Side-chain replacements in a nanobody against a C2 domain-containing protein

The target was a C2 domain-containing protein from the fish group Protacanthopterygii. The site lay mainly on its β-strands and extended into nearby loops.

Target sequence: MTSHTLSLGLLFIGALSLVHCDQYYGHVRVWGISATNLNGDILSQPDPYVKVWCGPAFGGMTSLLKNQANPTWPGEFNFLDIIHKSVLKLEVWDDDNGPDDRLGTCTTTIRKGTNIETCHLKKGILYYTYSYEKSSYDQDD

Starting nanobody (VHH) sequence: EVQLVESGGGVVQPGGSLRLSCAASGFTFSSYGMYWYRQAAGIERELIAYIDDDGNTFYVDSVKGRFTISRDNSENTMYLQMNSLRAEDTGLYYCARGGDDSQGWSNSVSSIAHWGQGTLVTVSS

Predicted starting complex, target first:
């Protein structure tokens, strides 16, 4: 809930009405998550999964894929009511008999439209696609 | 607050050299990979080099062999040594850092959370 009321509040510090920055909200969809070479030059294969956040919201995680250094994860993540310029974060993890290891973390500031992203980790490359579609907050209520 | 301040830009002749610096503050510099981007007039910013927290480097093909990225973690400073400069290297040069907790790099400008103000490099005869 960042709302248009915050925009109005900012104007009282030295000025009068109005709206200044027109913040907008929209829907973020994340899909097409895959990676290559997550094992690097190590013989053992990871059991990878990915956690996804957009702004303050946790979207969940992919299924676990056993013994795969070049995984492709099916499915998608959907985030509603995301304010523009929010940060999309993906963490790549390896499921282990002890504490899971984080293989890497990728961030991007969301842009309108459909965006194909590549993130080079210490070992391997993560690929993902997202879209951000603006909506009118007032019209959705 | 994260601050990135570039310096070292100037006017040079083709074939000349320049060394750019990026002074970083407001974060644990040694824990982050760092980028150099450039922007020619009328064109989108483009990645030119990246250095990770361990000192491993990446260069785009157009600068490979001519530019060297390096870092000095004790001085919180990243450098770009530019040799054999060409007219097409003219532009604003920015140092940049990804988002909090970021441990990878991308050639998309959307992956950048913090930009410096840029330092101008002009290569002309």
């Amino acid at each position: 809930m960042t709302s248009h009321t915050l925009s109005l509040g900012l104007l009282f510090i030295g000025a009068l009405s109005l709206v200044h920055c027109d913040q907008y909200y929209g829907h973020v969809r994340v899909w097409g998550i895959s990676a290559t070479n997550l094992n690097g030059d190590i013989l053992s294969q990871p059991d990878p999964y990915v956690k996804v956040w957009c702004g303050p919201a946790f979207g969940g995680m992919t299924s676990l894929l056993k013994n795969q250094a070049n995984p492709t994860w099916p499915g998608e993540f959907n985030f509603l009511d995301i304010i523009h310029k929010s940060v999309l974060k993906l963490e790549v993890w390896d499921d282990d008999n002890g504490p899971d290891d984080r293989l890497g973390t990728c961030t991007t500031t969301i842009r309108k439209g459909t965006n194909i992203e590549t993130c080079h980790l210490k070992k391997g490359i993560l690929y993902y696609t997202y879209s951000y579609e603006k909506s009118s907050y007032d019209q959705d209520d | 607050e994260v601050q990135l301040v570039e310096s070292g830009g100037g006017v040079v002749q083709p074939g000349g050299s320049l060394r750019l610096s990026c002074a970083a503050s407001g974060f644990t510099f040694s824990s982050y990979g760092m980028y150099w981007y450039r922007q020619a007039a009328g064109i989108e910013r483009e990645l030119i080099a990246y250095i990770d927290d361990d000192g491993n480097t990446f260069y785009v093909d157009s600068v490979k062999g001519r530019f060297t990225i390096s870092r000095d973690n004790s001085e919180n400073t990243m450098y770009l040594q530019m040799n054999s400069l060409r007219a097409e290297d003219t532009g604003l040069y920015y140092c940049a850092r990804g988002g909090d907790d970021s441990q990878g790099w991308s050639n998309s400008v959307s992956s950048i959370a913090h930009w410096g103000q840029g330092t101008l490099v002009t290569v002309s005869s």

Every structure and binding outcome here was predicted from a modelled interface, and none was measured. Residues were numbered sequentially along each chain, not by an antibody scheme.

At the start, the binder's CDR2 residues Asp53 and Asp54 formed salt bridges with target Lys122, while CDR3 made backbone hydrogen bonds with target Thr105, Thr109 and His120. Each step modified the incumbent, the best design so far.

Step 1 was G99F, at a CDR3 glycine whose backbone hydrogen-bonded to target Thr107. The predicted grip on the target tightened greatly, and the variant became the incumbent. Phe99 lay against target Val87 and Thr107, and several hydrogen bonds shifted further along the loop. The ring probably covered nonpolar surface that glycine had left bare.

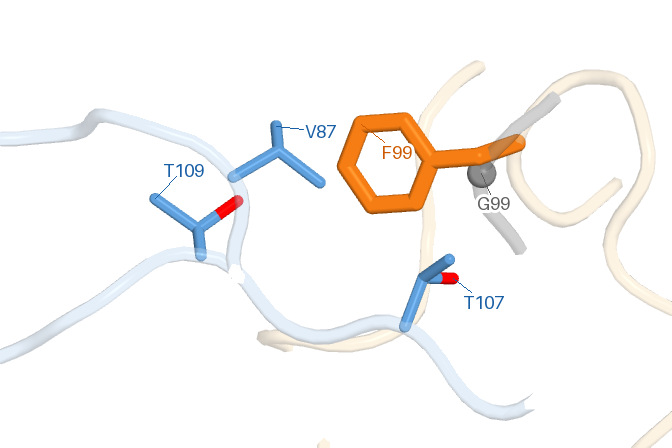
G99F beside target Val87, Thr107 and Thr109, with the old residue gray, the new side chain orange and target residues blue. In every panel, a dashed line is a polar contact in that particular model; some don't hold up in repeat predictions, and the text doesn't count them.

Step 2, D54W, replaced a CDR2 aspartate paired with target Lys122. The replacement was predicted to make the nanobody bind far worse and was dropped. Trp54 rested against the lysine without a salt bridge, and binder Ser111 lost its hydrogen bond to the backbone of target Thr107. Packing apparently could not substitute for the charge pair.

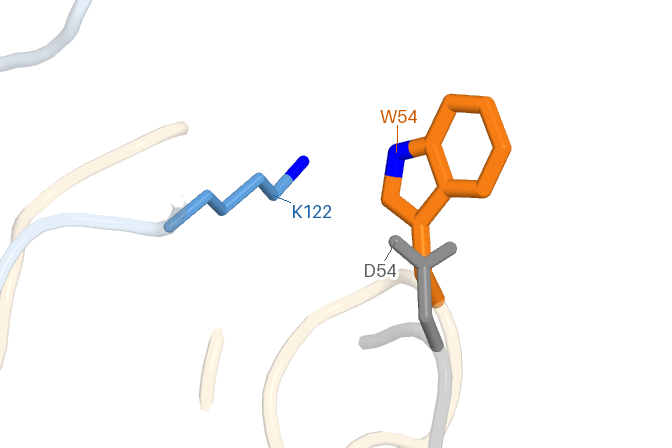
D54W beside target Lys122.

Step 3 was D101E in CDR3. Asp101, originally salt-bridged to target Lys89, only grazed target Lys89, Arg102 and Thr105 in the incumbent. Carrying D101E, the nanobody was expected to be a stronger binder, and it became the incumbent. Glu101 held no steady target contact, but binder Asp100 gained a hydrogen bond to target Thr107, and binder Gln103 packed against the same threonine. The benefit may have come indirectly, through the loop's shape.

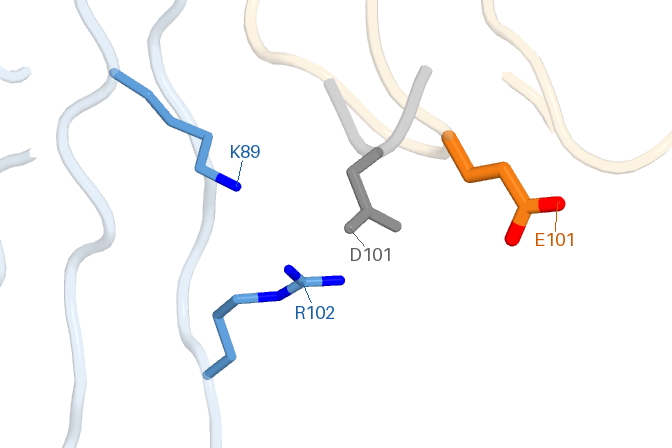
D101E with target Lys89 and Arg102.

Step 4 combined D52K in CDR2 with F99H and S108T in CDR3. Asp52 had brushed target Lys122, Phe99 had covered target Val87 and Thr107, and Ser108 had just reached target Arg111. The computed consequence for complex formation was a large loss, so the incumbent stayed. The binder sat differently, with Lys52 skimming target Leu80 and Asp81, and His99 against target Phe58 and Met61. Its Thr108 touched target Phe77 and hydrogen-bonded to the backbone of target Met61. No single replacement could be blamed.

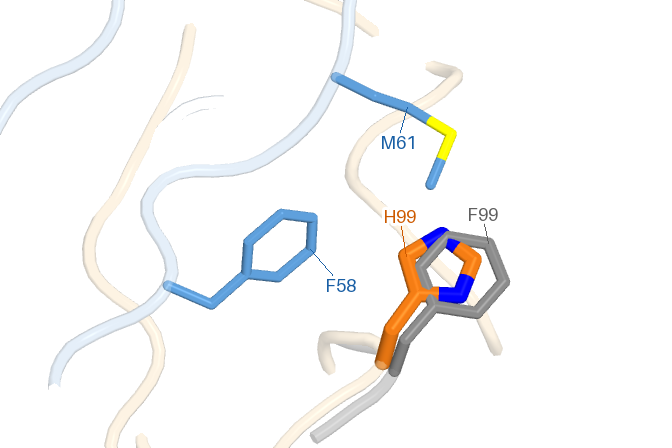
F99H with target Phe58 and Met61, the old binder overlaid on the new pose.

Step 5, S102W, changed a CDR3 serine with no lasting target contact. In the model, the variant looked neither better nor worse than the incumbent, and it was not kept. Trp102 leaned on target Arg102 and formed a backbone hydrogen bond with target Thr105. Why these additions brought no advantage was unclear.

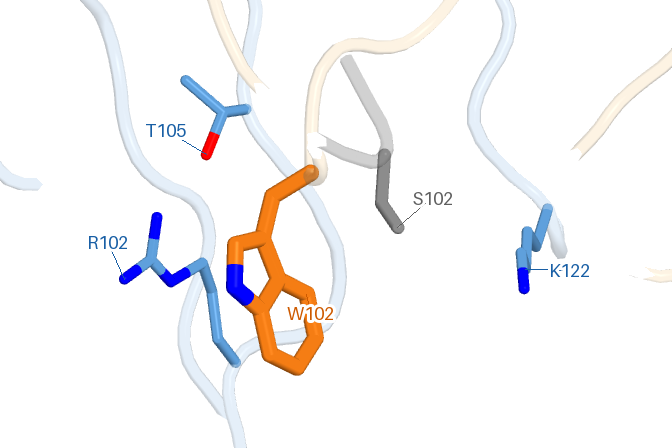
S102W with target Arg102, Thr105 and Lys122.

Step 6 was G104E, at a CDR3 glycine paired backbone to backbone with target Thr105. Predicted binding went sharply downward, and the incumbent stood. Glu104 pressed against the target's Gly104, Thr105, Cys119 and Leu121 and hydrogen-bonded to that threonine's backbone. Binder Ser106 gained a hydrogen bond, but binder Asp100 and Gln103 lost their contacts with target Thr107. Fitting a side chain here probably displaced the neighbouring stretch of loop.

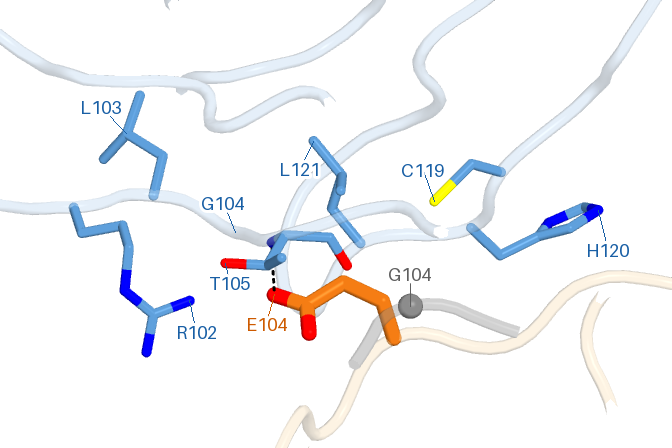
G104E among target residues including Gly104, Thr105, Cys119 and Leu121.

Step 7, S110G, trimmed a CDR3 serine that touched target Thr109 and hydrogen-bonded to both it and target Arg111. The modelled grip neither tightened nor loosened appreciably, leaving the incumbent in place. Gly110 kept the backbone pairing with target Thr109, though binder Ser111 lost its bond to target Thr107. The serine side chain seemed to contribute little.

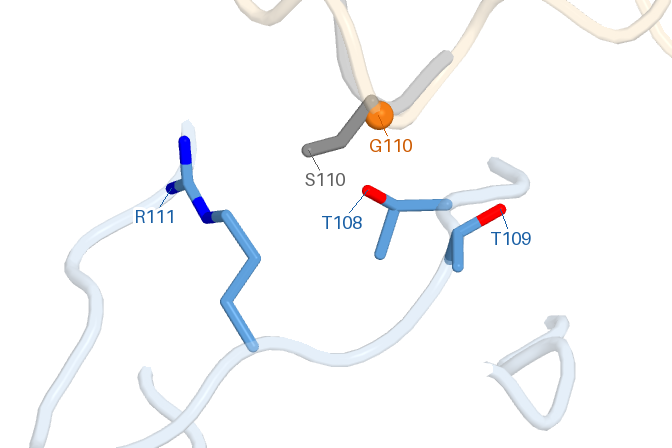
S110G with target Thr108, Thr109 and Arg111.

Step 8, F99W, enlarged the ring lying on target Val87 and Thr107. This was computed to make the nanobody bind worse, so Phe99 stayed. Trp99 covered the same residues and binder Ser108 gained a hydrogen bond to target Arg111, but binder Asp100 and Ser111 lost theirs to target Thr107. The indole was perhaps too bulky to leave its neighbours undisturbed.

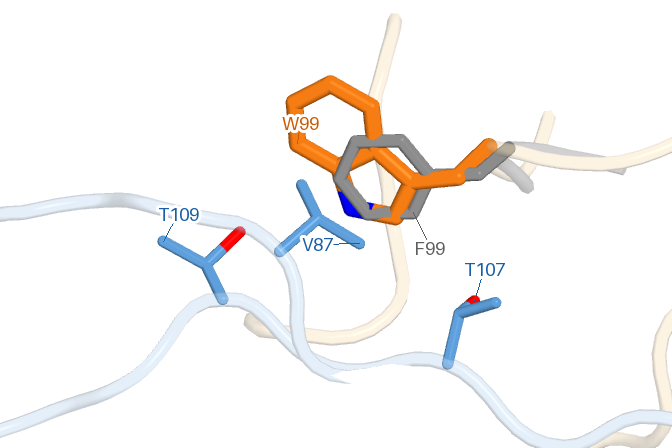
F99W with target Val87, Thr107 and Thr109.

Step 9, D54Q, put a neutral amide in place of the aspartate paired with target Lys122. With D54Q, the nanobody was predicted to be a far weaker binder than the incumbent and was set aside. Gln54 scarcely reached the lysine. As with tryptophan, the missing negative charge was the likely cause.

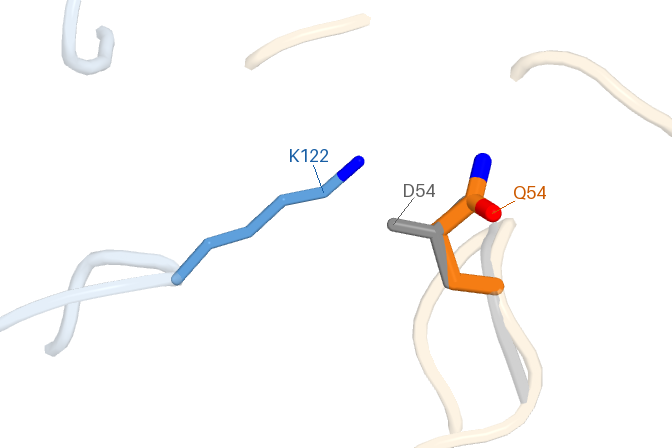
D54Q with target Lys122, the old binder overlaid on the new pose.

Step 10 combined D54E, S110Y and S111Y. Asp54 had paired with target Lys122, Ser110 had hydrogen-bonded to target Thr109 and Arg111, and Ser111 to the backbone of target Thr107. The predicted consequence for complex formation was a gain, and all three replacements were carried forward.

Glu54 kept the salt bridge and also packed along the lysine. Tyr110 lay against target Thr109 and Arg111, its backbone bonded to target Thr108 and Thr109. Tyr111 covered target Thr107, Thr108 and Cys119 and hydrogen-bonded to target Glu117 and Tyr128. Binder Phe99, Gln103 and Ser106 also gained contacts. Tyrosine's ring and hydroxyl plausibly suited this partly polar surface, although no replacement was tested alone.

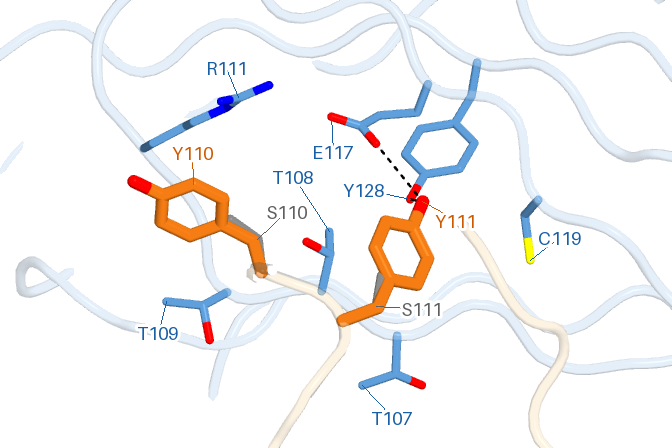
S110Y and S111Y with target Thr107, Thr108, Thr109, Arg111, Glu117, Cys119 and Tyr128.

Step 11 was D100W, at the CDR3 aspartate hydrogen-bonded to target Thr107. The modelled variant looked like a worse binder than the incumbent and was dropped. Trp100 kept a bond to that threonine and packed against it and target Lys89. However, binder Gln103 lost its hydrogen bond to target Thr107, as did binder Tyr111 to target Glu117, suggesting that the bulk unsettled nearby contacts.

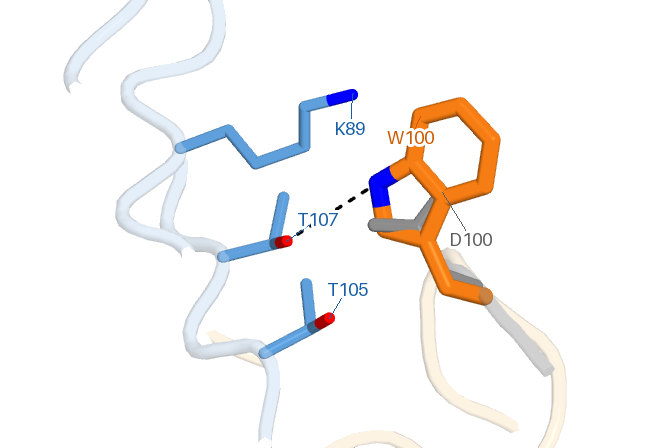
D100W with target Lys89, Thr105 and Thr107.

Step 12, D100Y, put a different aromatic in place of the same aspartate. The direction of predicted binding was steeply downward, and Asp100 stayed. Tyr100 touched target Lys89 and Thr107 without the hydrogen bond. Binder Phe99 slipped off target Thr108, and binder Gln103 traded its packing and backbone contact at target Thr107 for another hydrogen bond there. Losing the bond that tryptophan had preserved might explain the larger penalty.

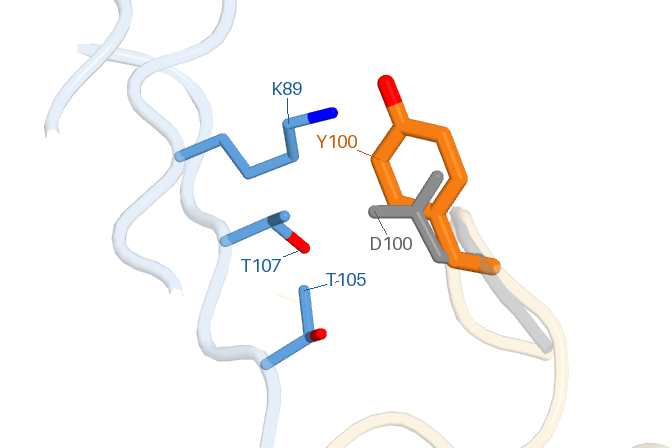
D100Y with target Lys89, Thr105 and Thr107.

Step 13 combined S102G, G104N and Y110M in CDR3. Ser102 had grazed target Lys122, Gly104 had paired with target Thr105, and Tyr110 had rested on target Thr109 and Arg111. The predicted grip loosened, and none was kept. Gly102 had no stable partner, Asn104 contacted the target's Gly104 and Thr105, and Met110 reproduced the tyrosine's contacts. Binder Asp100 gained contacts, but both CDR2 salt bridges to target Lys122 disappeared. That loss probably mattered, though it could not be assigned to one replacement.

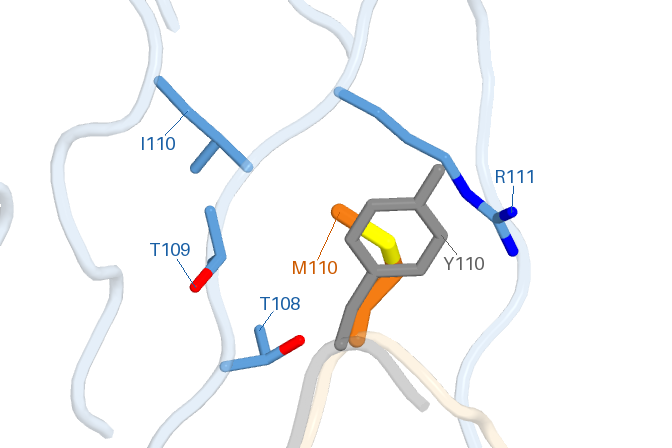
Y110M with target Thr108, Thr109, Ile110 and Arg111.

Step 14 was W105Y, at a CDR3 tryptophan that lay against target His120 and paired with its backbone. The replacement was predicted to make the nanobody bind much as before, so Trp105 stayed. Tyr105 preserved both interactions, while binder Asp100 and Tyr111 picked up packing contacts. Either ring appeared adequate here.

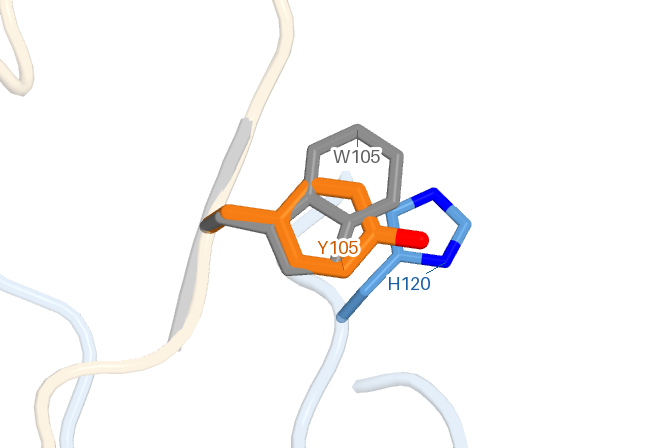
W105Y beside target His120.

Step 15, G104T, placed a branched side chain at the glycine paired with target Thr105. Carrying it, the nanobody was expected to bind far more weakly than the incumbent, and glycine was retained. Thr104 met the same target residues as Glu104 had, while binder Gln103 lost its hold on target Thr107 and binder Glu54 stopped packing against target Lys122. Crowding again seemed likely.

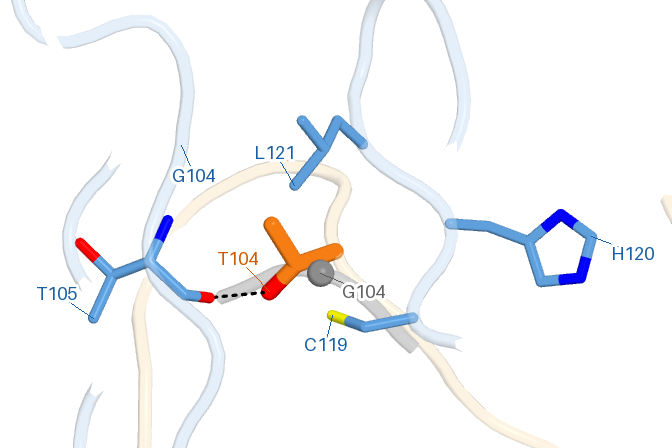
G104T with target Gly104, Thr105, Cys119, His120 and Leu121.

The best design overall came from step 10. It carried D54E, G99F, D101E, S110Y and S111Y, had a confidently modelled interface, and ranked far above the start in predicted binding.

Final sequence: EVQLVESGGGVVQPGGSLRLSCAASGFTFSSYGMYWYRQAAGIERELIAYIDDEGNTFYVDSVKGRFTISRDNSENTMYLQMNSLRAEDTGLYYCARGFDESQGWSNSVYYIAHWGQGTLVTVSS

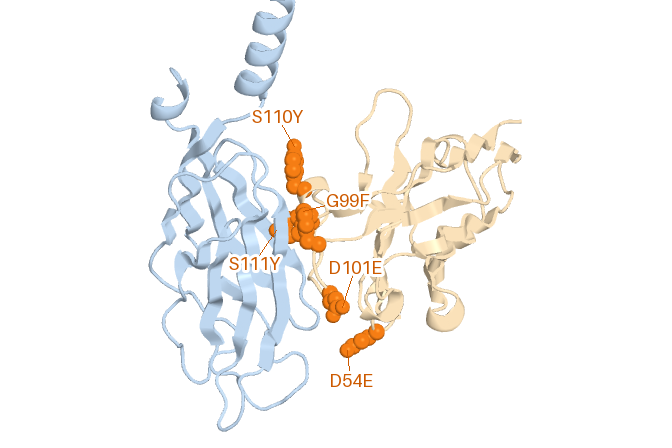
The whole final complex, with the target pale blue, the binder pale orange and side chains that differ from the start as orange spheres.

The predictions favored a binder whose CDR3 paired with the backbone of target Thr105, Thr109 and His120 and gathered side chains around target Thr107. In that loop they preferred phenylalanine at 99 over glycine or tryptophan, a hydrogen-bonding aspartate at 100, glutamate over aspartate at 101, and glycine at 104. Tryptophan or tyrosine served at 105, and tyrosines at 110 and 111 were favored as a set with Glu54. In CDR2, acidic residues at 53 and 54 held target Lys122, though only 54 was varied. The changes to avoid were a neutral residue at 54, a large aromatic at 100 and a side chain at 104. Added packing generally fared poorly in the predictions when it cost the salt bridges or the hydrogen bonds around target Thr107.